# Editing a minibinder against a NUDIX hydrolase

The target is a NUDIX hydrolase: MAKLSAGLLVYRNTPRGPEFLLAHPGGPLFVRRDEGWWSVPKGEPEPGEALLQAALREFSEETGLTPSGPYLELQPITQKGGKQVHCWACEGAFDGGQVKANTFRMEWPPRSGKFGEFAEVDRIEWFDAGTARVKINAAQADLITELERLLQARSRATHQNNLL

The starting binder is: QDFFDDDDDEEEFKDLFEDMLEDVLKFIKEKLKDGSLTDDEAKEIIIAFIKFYVKIYKAYESGLDPKEIVKYLNEEFDR

Computed backbone of the complex, before any changes:
Amino acid sequence: MAKLSAGLLVYRNTPRGPEFLLAHPGGPLFVRRDEGWWSVPKGEPEPGEALLQAALREFSEETGLTPSGPYLELQPITQKGGKQVHCWACEGAFDGGQVKANTFRMEWPPRSGKFGEFAEVDRIEWFDAGTARVKINAAQADLITELERLLQARSRATHQNNLL
Amino acid sequence: QDFFDDDDDEEEFKDLFEDMLEDVLKFIKEKLKDGSLTDDEAKEIIIAFIKFYVKIYKAYESGLDPKEIVKYLNEEFDR
Repeated sequence: MAKLSAGLLVYRNTPRGPEFLLAHPGGPLFVRRDEGWWSVPKGEPEPGEALLQAALREFSEETGLTPSGPYLELQPITQKGGKQVHCWACEGAFDGGQVKANTFRMEWPPRSGKFGEFAEVDRIEWFDAGTARVKINAAQADLITELERLLQARSRATHQNNLL
Repeated sequence: QDFFDDDDDEEEFKDLFEDMLEDVLKFIKEKLKDGSLTDDEAKEIIIAFIKFYVKIYKAYESGLDPKEIVKYLNEEFDR
């Protein structure tokens, strides 16, 4: 299936290096999942919607937060099943922790008659590059690596200019 | 066996199964203890869980993310 998705990878600079904001899936199936289950917030574009606009909209819907530019386009990645994810990065300053913006309803356990309303994203957190690569969906790990490289290249260019 | 031949997928699949099973068994145990669930109803929940788990595996293997998996499961169990 050749589905298209757009996502937003938010970063911040710290004295120990960049950190990356990842989202954890909510609901009874995933509440205890951790390594490999975090992701960038992402989703499919609406008809006629530009991919960057879809990335921004999905981020806000899933986290309740409002990102701001400038936005840096990353190389698309391909997830299992052929889904192509186009991702942008931006700098941000948001608090980590529990969130509940968009929700879904689900019967759990199956056929139990017990229904709940769960956040699509139940938590956001900042991770350094090494930890982020472990937490994030494996198909998305290259987004972390690419962004870290681009941020390091920006830092090296600054040092070269200062040596003049 | 054949659907467990990727080591990373096998580990994630096993961990997800254990978490889901723990929830299901905890619910059943508590409801049998207080009498609000019969043995037959517990059996139905276990059978539904097994079917549910097979569908999750297939969805995961086809590349669905958590949000898509939930949507898929809700559509399959909506009656």

All structures and effects on binding described here are computed predictions, not measurements.

## 1. E12L

Glu12, in the binder's first helix, lies against target Trp37. Is E12L predicted to improve or spoil binding relative to the starting design, which serves as the first reference?

It is predicted to improve it, and this candidate becomes the reference. Leu12 keeps the Trp37 contact, binder Phe13 joins it there, and binder Leu16 reaches target Phe30. A hydrophobic side chain probably suits the tryptophan ring better than a carboxylate, which is costly to shield from water.

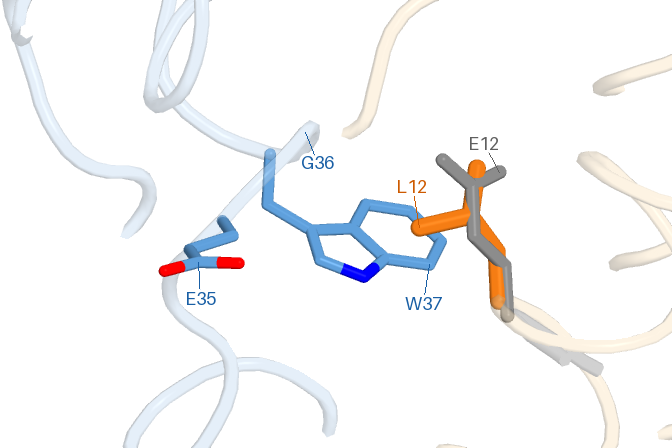
E12L beside target Gly36 and Trp37, with the old side chain gray, the new one orange and target residues blue. Here and below, any dashes link polar atoms that lie close in one sampled model; the text goes by what most predictions agree on, which may be fewer bonds.

## 2. E61D

Glu61, in the binder's second helix, rests against target Lys80 and forms a salt bridge with it. Is the E61D candidate expected to bind more tightly than the reference?

No, predicted binding is about as tight, so the reference stays. Asp61 keeps the salt bridge but loses the packing, which suggests that the extra length of glutamate adds little here.

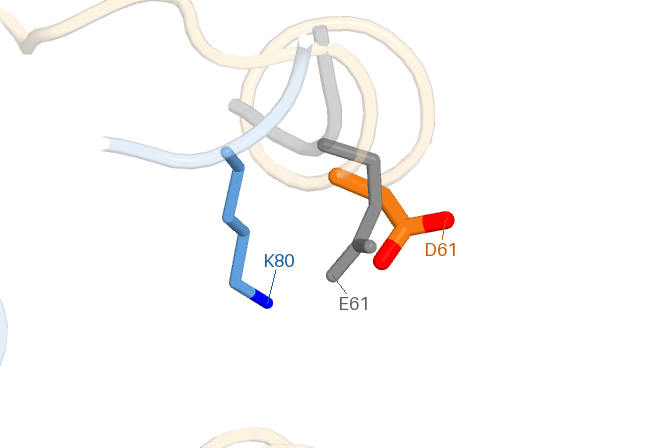
E61D beside target Lys80.

## 3. L16E, M20I and V70F

In the binder's first helix, Leu16 touches target Phe30, Arg33 and Trp37, and Met20 touches target Leu29 and Trp108. Val70, in its third helix, meets target Phe104. In what direction, if any, would L16E, M20I and V70F together move predicted binding?

Sharply downward, and none is kept. Glu16 forms a salt bridge with target Arg33 but leaves the aromatic rings, while Ile20 keeps methionine's partners. Phe70 spreads across target Gly27, Leu29, Phe30, Phe104 and Met106. Lost hydrophobic cover at position 16 or crowding at 70 could be responsible, but the edits' effects cannot be separated.

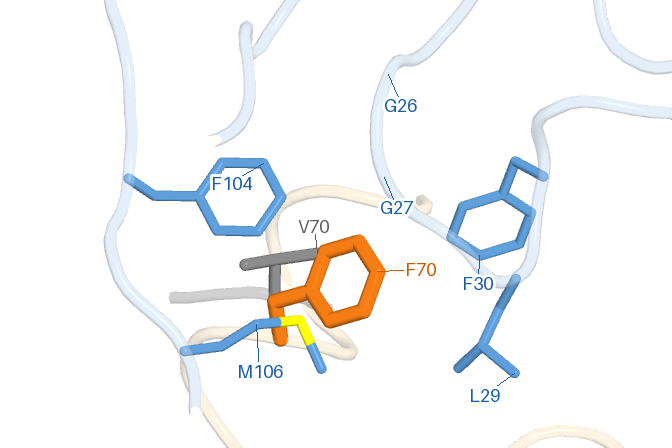
V70F among target Gly27, Leu29, Phe30, Phe104 and Met106.

## 4. D65H

Asp65, in the loop before the binder's third helix, forms a salt bridge with target Lys42. Does D65H tend to improve or spoil modelled binding?

It tends to spoil it, so Asp65 stays. His65 touches target Lys42, Gln79 and Asn137 and hydrogen-bonds to Gln79, but the salt bridge is gone. A mostly neutral ring seems a poor substitute for a negative charge beside this lysine.

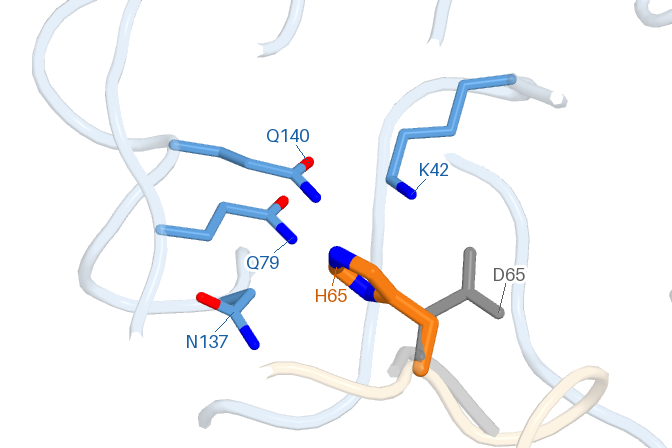
D65H near target Lys42, Gln79 and Asn137.

## 5. E68Y

Glu68, in the binder's third helix, pairs with target Lys83 but also sits near the like charge of target Glu44. Is the E68Y candidate predicted to bind more tightly than the reference?

No, the prediction is for looser binding, and the edit is dropped. Tyr68 hydrogen-bonds to target Glu58 and Glu62. However, the Lys83 pairing disappears, and binder Lys67 loses its salt bridge to target Glu58. Those losses may outweigh any relief from charge repulsion.

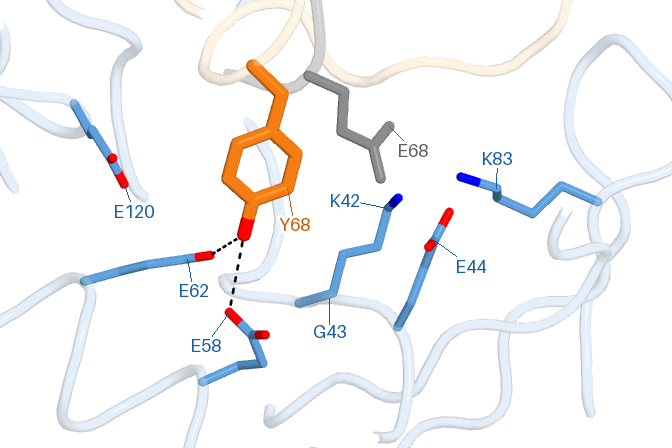
E68Y with target Glu44, Glu58, Glu62 and Lys83.

## 6. F27A

Phe27, in the binder's first helix, lies across Pro109, Ser112 and Lys114 of a target loop. Which way, if at all, would F27A move computed binding?

Downward, so the reference keeps Phe27. Ala27 only grazes target Pro109. The large ring probably supplies a packing surface for this loop that a methyl group cannot.

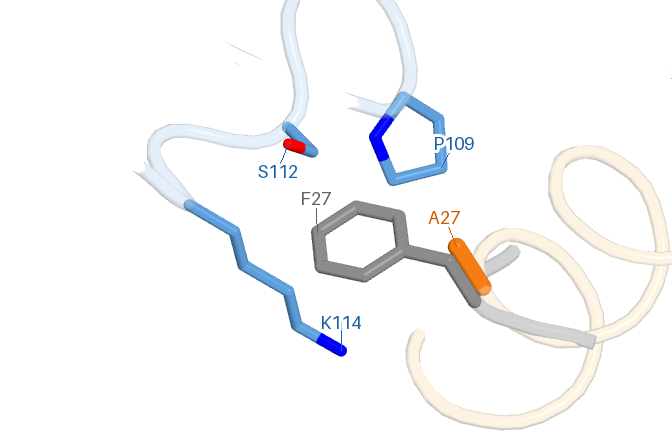
F27A beside target Pro109, Ser112 and Lys114.

## 7. D8R, M20L and S62E

In the binder's first helix, Asp8 has no lasting target contact, and Met20 meets target Leu29 and Trp108. Ser62, in its second helix, brushes target Lys80 and Gly81. Are D8R, M20L and S62E together expected to improve or spoil binding?

They are expected to improve it, and all three enter the reference. Arg8 just reaches target Gly36 and Val134, while binder Leu20 and Glu62 keep their predecessors' contacts. Binder Phe49 regains target Trp108, and binder Ile45 regains target Ser112. Leucine may seat the helices better against that loop, but no single edit can be credited.

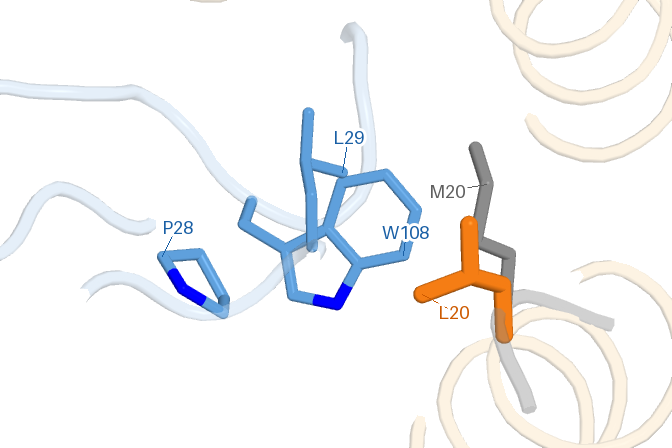
M20L with target Pro28, Leu29 and Trp108.

## 8. F52Q

Phe52, in the binder's second helix, contacts target Met106, Trp108 and Pro110. Does the F52Q candidate bind more tightly than the reference in the predictions?

Yes, it is predicted to bind more tightly and becomes the reference. Gln52 retains only Pro110, but binder Asp23 now rests on target Trp108 and binder Phe49 on target Pro110. Removing the bulky ring may let the target loop settle against these other residues.

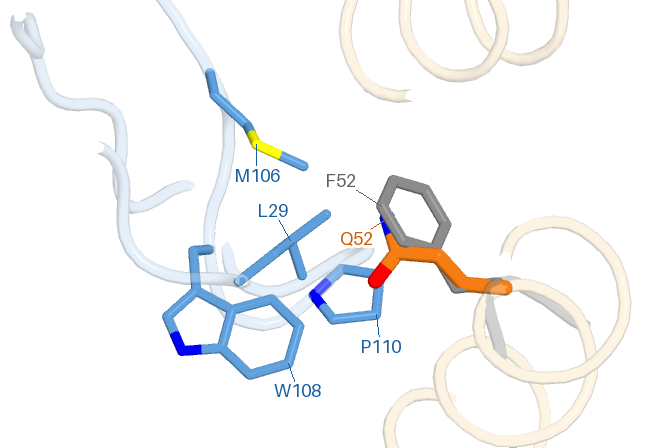
F52Q among target Leu29, Met106, Trp108 and Pro110.

## 9. I45V, Y60F and K67A

In the binder's second helix, Ile45 touches target Arg111 and Ser112, and Tyr60 touches target Trp37 and Lys80. Lys67, in its third helix, forms salt bridges with target Glu58 and Glu62 and hydrogen-bonds to the backbone of target Lys42. In what direction, if any, would I45V, Y60F and K67A shift predicted binding?

Downward, and the reference stands. Ala67 has no stable partner, Val45 only skims target Pro110 and Arg111, and Phe60 hardly reaches target Lys80. Losing the lysine's polar network with nothing in its place is a plausible cause, though the other edits also reduce contact.

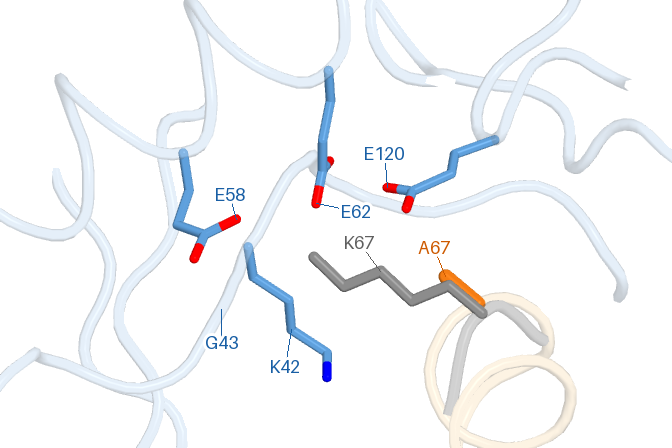
K67A near target Lys42, Glu58 and Glu62.

## 10. Y60K, P66G and K67I

Pro66 opens the binder's third helix against target Pro25, Phe30 and Trp37. Binder Tyr60 meets target Trp37 and Lys80, and binder Lys67 engages target Lys42, Glu58 and Glu62. Do Y60K, P66G and K67I tend to improve or spoil modelled binding?

They seem to do neither and are not adopted. Lys60 sits near the like charge of target Lys80, and Gly66 keeps only faint contact with proline's partners. Ile67 finds a different patch, made of target Ala23, His24, Pro25 and Val121. This packing, which alanine lacks, may offset the lost salt bridges.

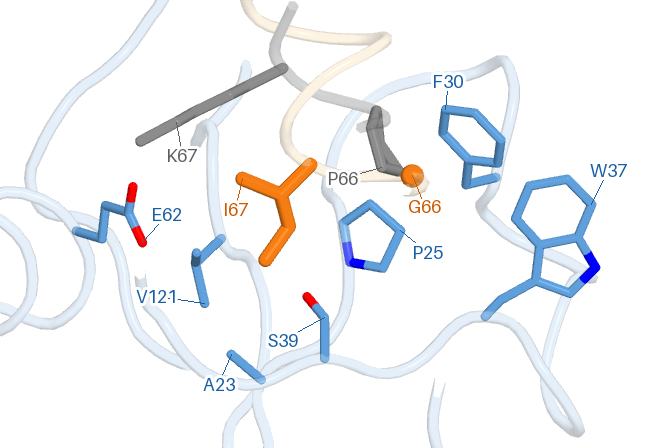
K67I and P66G with target Ala23, Pro25, Phe30, Trp37 and Val121.

## 11. F13I, P66G and K67I

Phe13, in the binder's first helix, leans on target Trp37. Binder Pro66 again starts against target Pro25, Phe30 and Trp37, and binder Lys67 against target Lys42, Glu58 and Glu62. Is the candidate with F13I, P66G and K67I expected to bind more tightly than the reference?

No, expected binding is much the same, and the reference is unchanged. Ile13 and Gly66 make only light contact, and Ile67 again occupies the patch around target Val121. Binder Leu16 gains target Phe30 and Trp37, perhaps compensating for the smaller side chains.

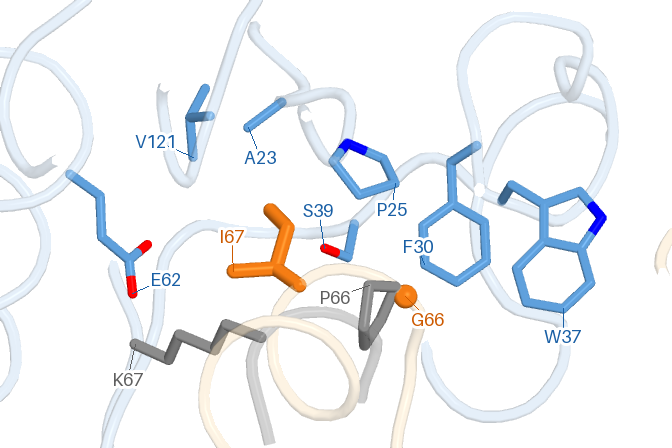
K67I and P66G near target Pro25, Trp37, Ser39 and Val121.

## 12. D15E

Asp15, in the binder's first helix, has only glancing contact with target Arg33. Which way, if any, would D15E move computed binding?

It stays about level, and Asp15 remains. Glu15 also just brushes that arginine, so a longer acid apparently gains little at this edge of the interface.

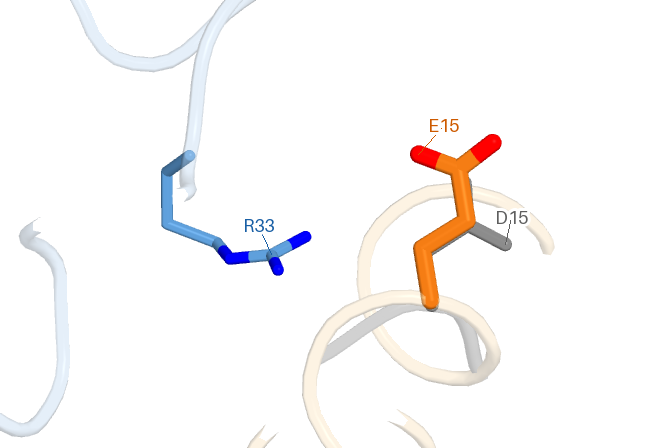
D15E beside target Arg33.

## 13. P66G

Binder Pro66 nestles against target Pro25, Phe30 and Trp37. Is P66G on its own predicted to improve or spoil binding?

It is predicted to do neither, so proline stays. Gly66 scarcely meets those residues, and binder Leu12 loses target Trp37, but binder Leu16 again picks up target Phe30 and Trp37. This aromatic patch seems to accept more than one packing arrangement.

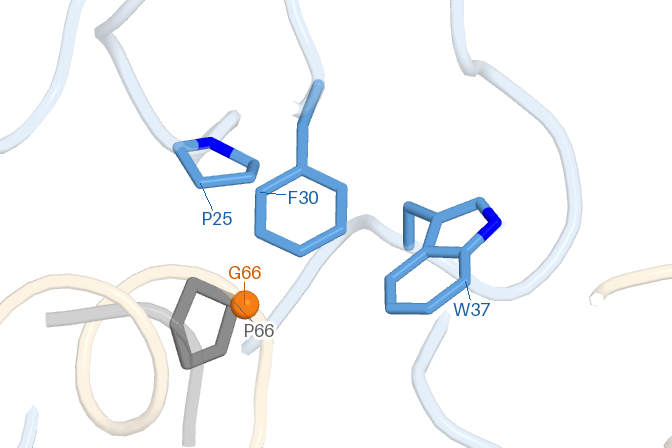
P66G with target Pro25, Phe30 and Trp37.

## 14. D15W, Q52I and G63Q

Binder Asp15 grazes target Arg33, and binder Gln52 touches target Pro110. Gly63, in a binder loop, hydrogen-bonds through its backbone to target Lys83. Is the candidate with D15W, Q52I and G63Q predicted to bind more tightly than the reference?

No, predicted binding is weaker, and the edits are discarded. Trp15 lies against target Phe30, Arg33 and Trp37, while binder Leu12 and Phe13 lose Trp37. Ile52 only skims target Trp108, and Gln63 hydrogen-bonds to target Gln79 and Lys80 instead of Lys83. The new tryptophan may displace useful packing, though either of the other edits could contribute.

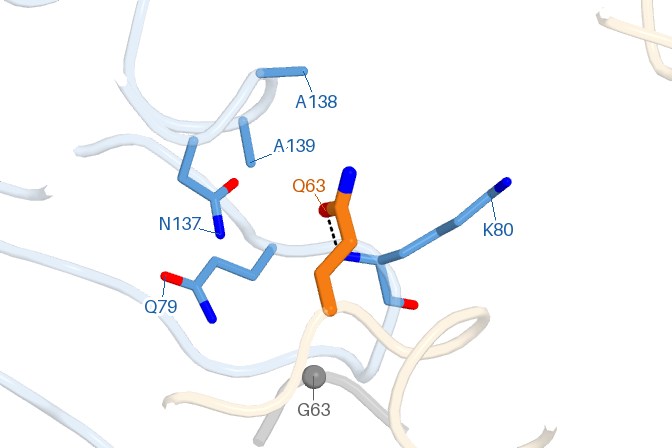
G63Q near target Gln79, Lys80 and Asn137.

## 15. D19S

Asp19, in the binder's first helix, lies against target Arg32 and Arg33 and forms salt bridges with them. In what direction, if any, would D19S move modelled binding?

It stays roughly where it is, and the edit is not kept. Ser19 hydrogen-bonds to the same arginines, which suggests that a neutral polar group can stand in for the charge.

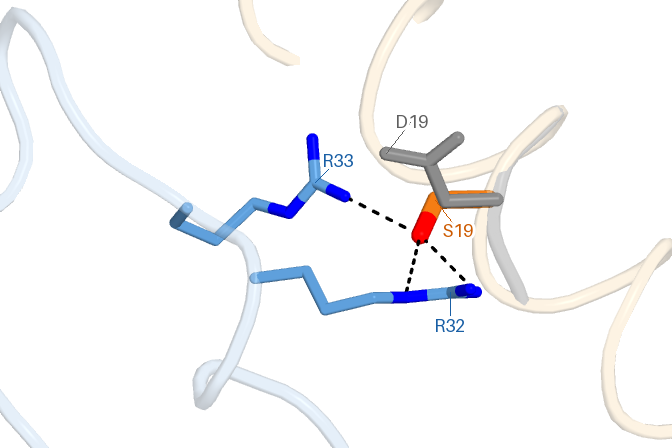
D19S with target Arg32 and Arg33.

## 16. F13L

Binder Phe13 rests against target Trp37. Does F13L tend to improve or spoil predicted binding?

It seems to do neither, so Phe13 is retained. Leu13 makes no persistent target contact, but binder Leu16 gains target Phe30 and Trp37. As in the candidate carrying Ile13, a neighbor may be covering for the missing ring.

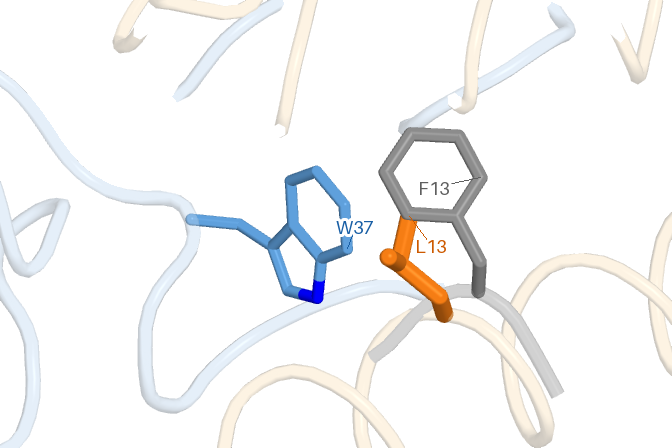
F13L beside target Trp37.

## 17. A48N

Ala48, in the binder's second helix, touches target Pro110 and Arg111. Is the A48N candidate expected to bind more tightly than the reference?

No, it is expected to bind about as tightly, and the reference holds. Asn48 keeps the same partners, so there appears to be room for a somewhat larger polar side chain, without evident benefit.

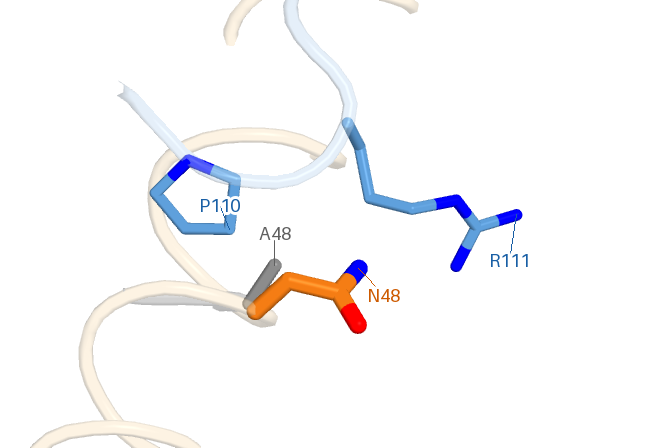
A48N beside target Pro110 and Arg111.

## The final design and what the target wants

The best design overall is candidate 8, which carries D8R, E12L, M20L, F52Q and S62E and is predicted to bind far better than the start, with a confidently modelled interface.

Its sequence is: QDFFDDDRDEELFKDLFEDLLEDVLKFIKEKLKDGSLTDDEAKEIIIAFIKQYVKIYKAYEEGLDPKEIVKYLNEEFDR

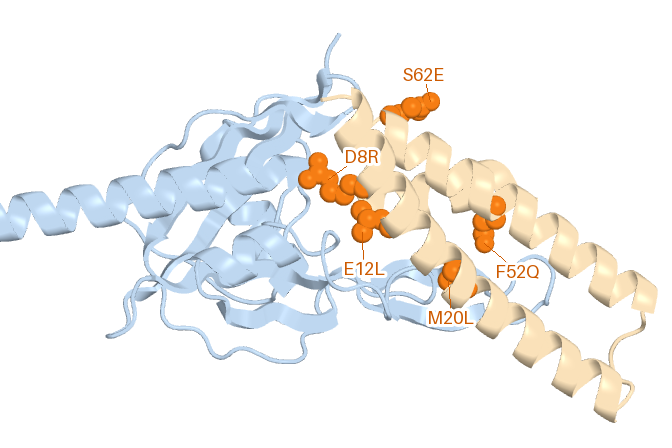
The whole final complex, with the target pale blue, the binder pale orange and side chains that differ from the start as orange spheres.

The predictions favor hydrophobic cover on two target surfaces. Around target Phe30 and Trp37, they prefer leucine to glutamate at binder position 12, and they tolerate smaller residues at 13 and 66, possibly because binder Leu16 compensates. Along the target loop from Trp108 to Lys114, they favor a large side chain, phenylalanine, at binder position 27, yet glutamine over phenylalanine at 52. Binder Leu20 also lies here, though it is supported only in combination with binder Arg8 and Glu62.

Among the polar contacts, the predictions favor acids at binder positions 65 and 68, facing target Lys42 and Lys83. Binder position 67 appears to need a side chain that reaches a partner: lysine for target Glu58 and Glu62, or isoleucine, tried only alongside other edits, for the nearby nonpolar patch. Either acid serves at binder positions 15 and 61, as does serine at 19 or asparagine at 48.

On the binder, the predictions argue against trimming Phe27 to alanine or trading the salt bridges of Asp65 and Glu68 for rings that hydrogen-bond. Bulky aromatics at 15 and 70 also call for caution, although each appears only within a group of edits. A side chain that touches more of this target does not necessarily improve predicted binding.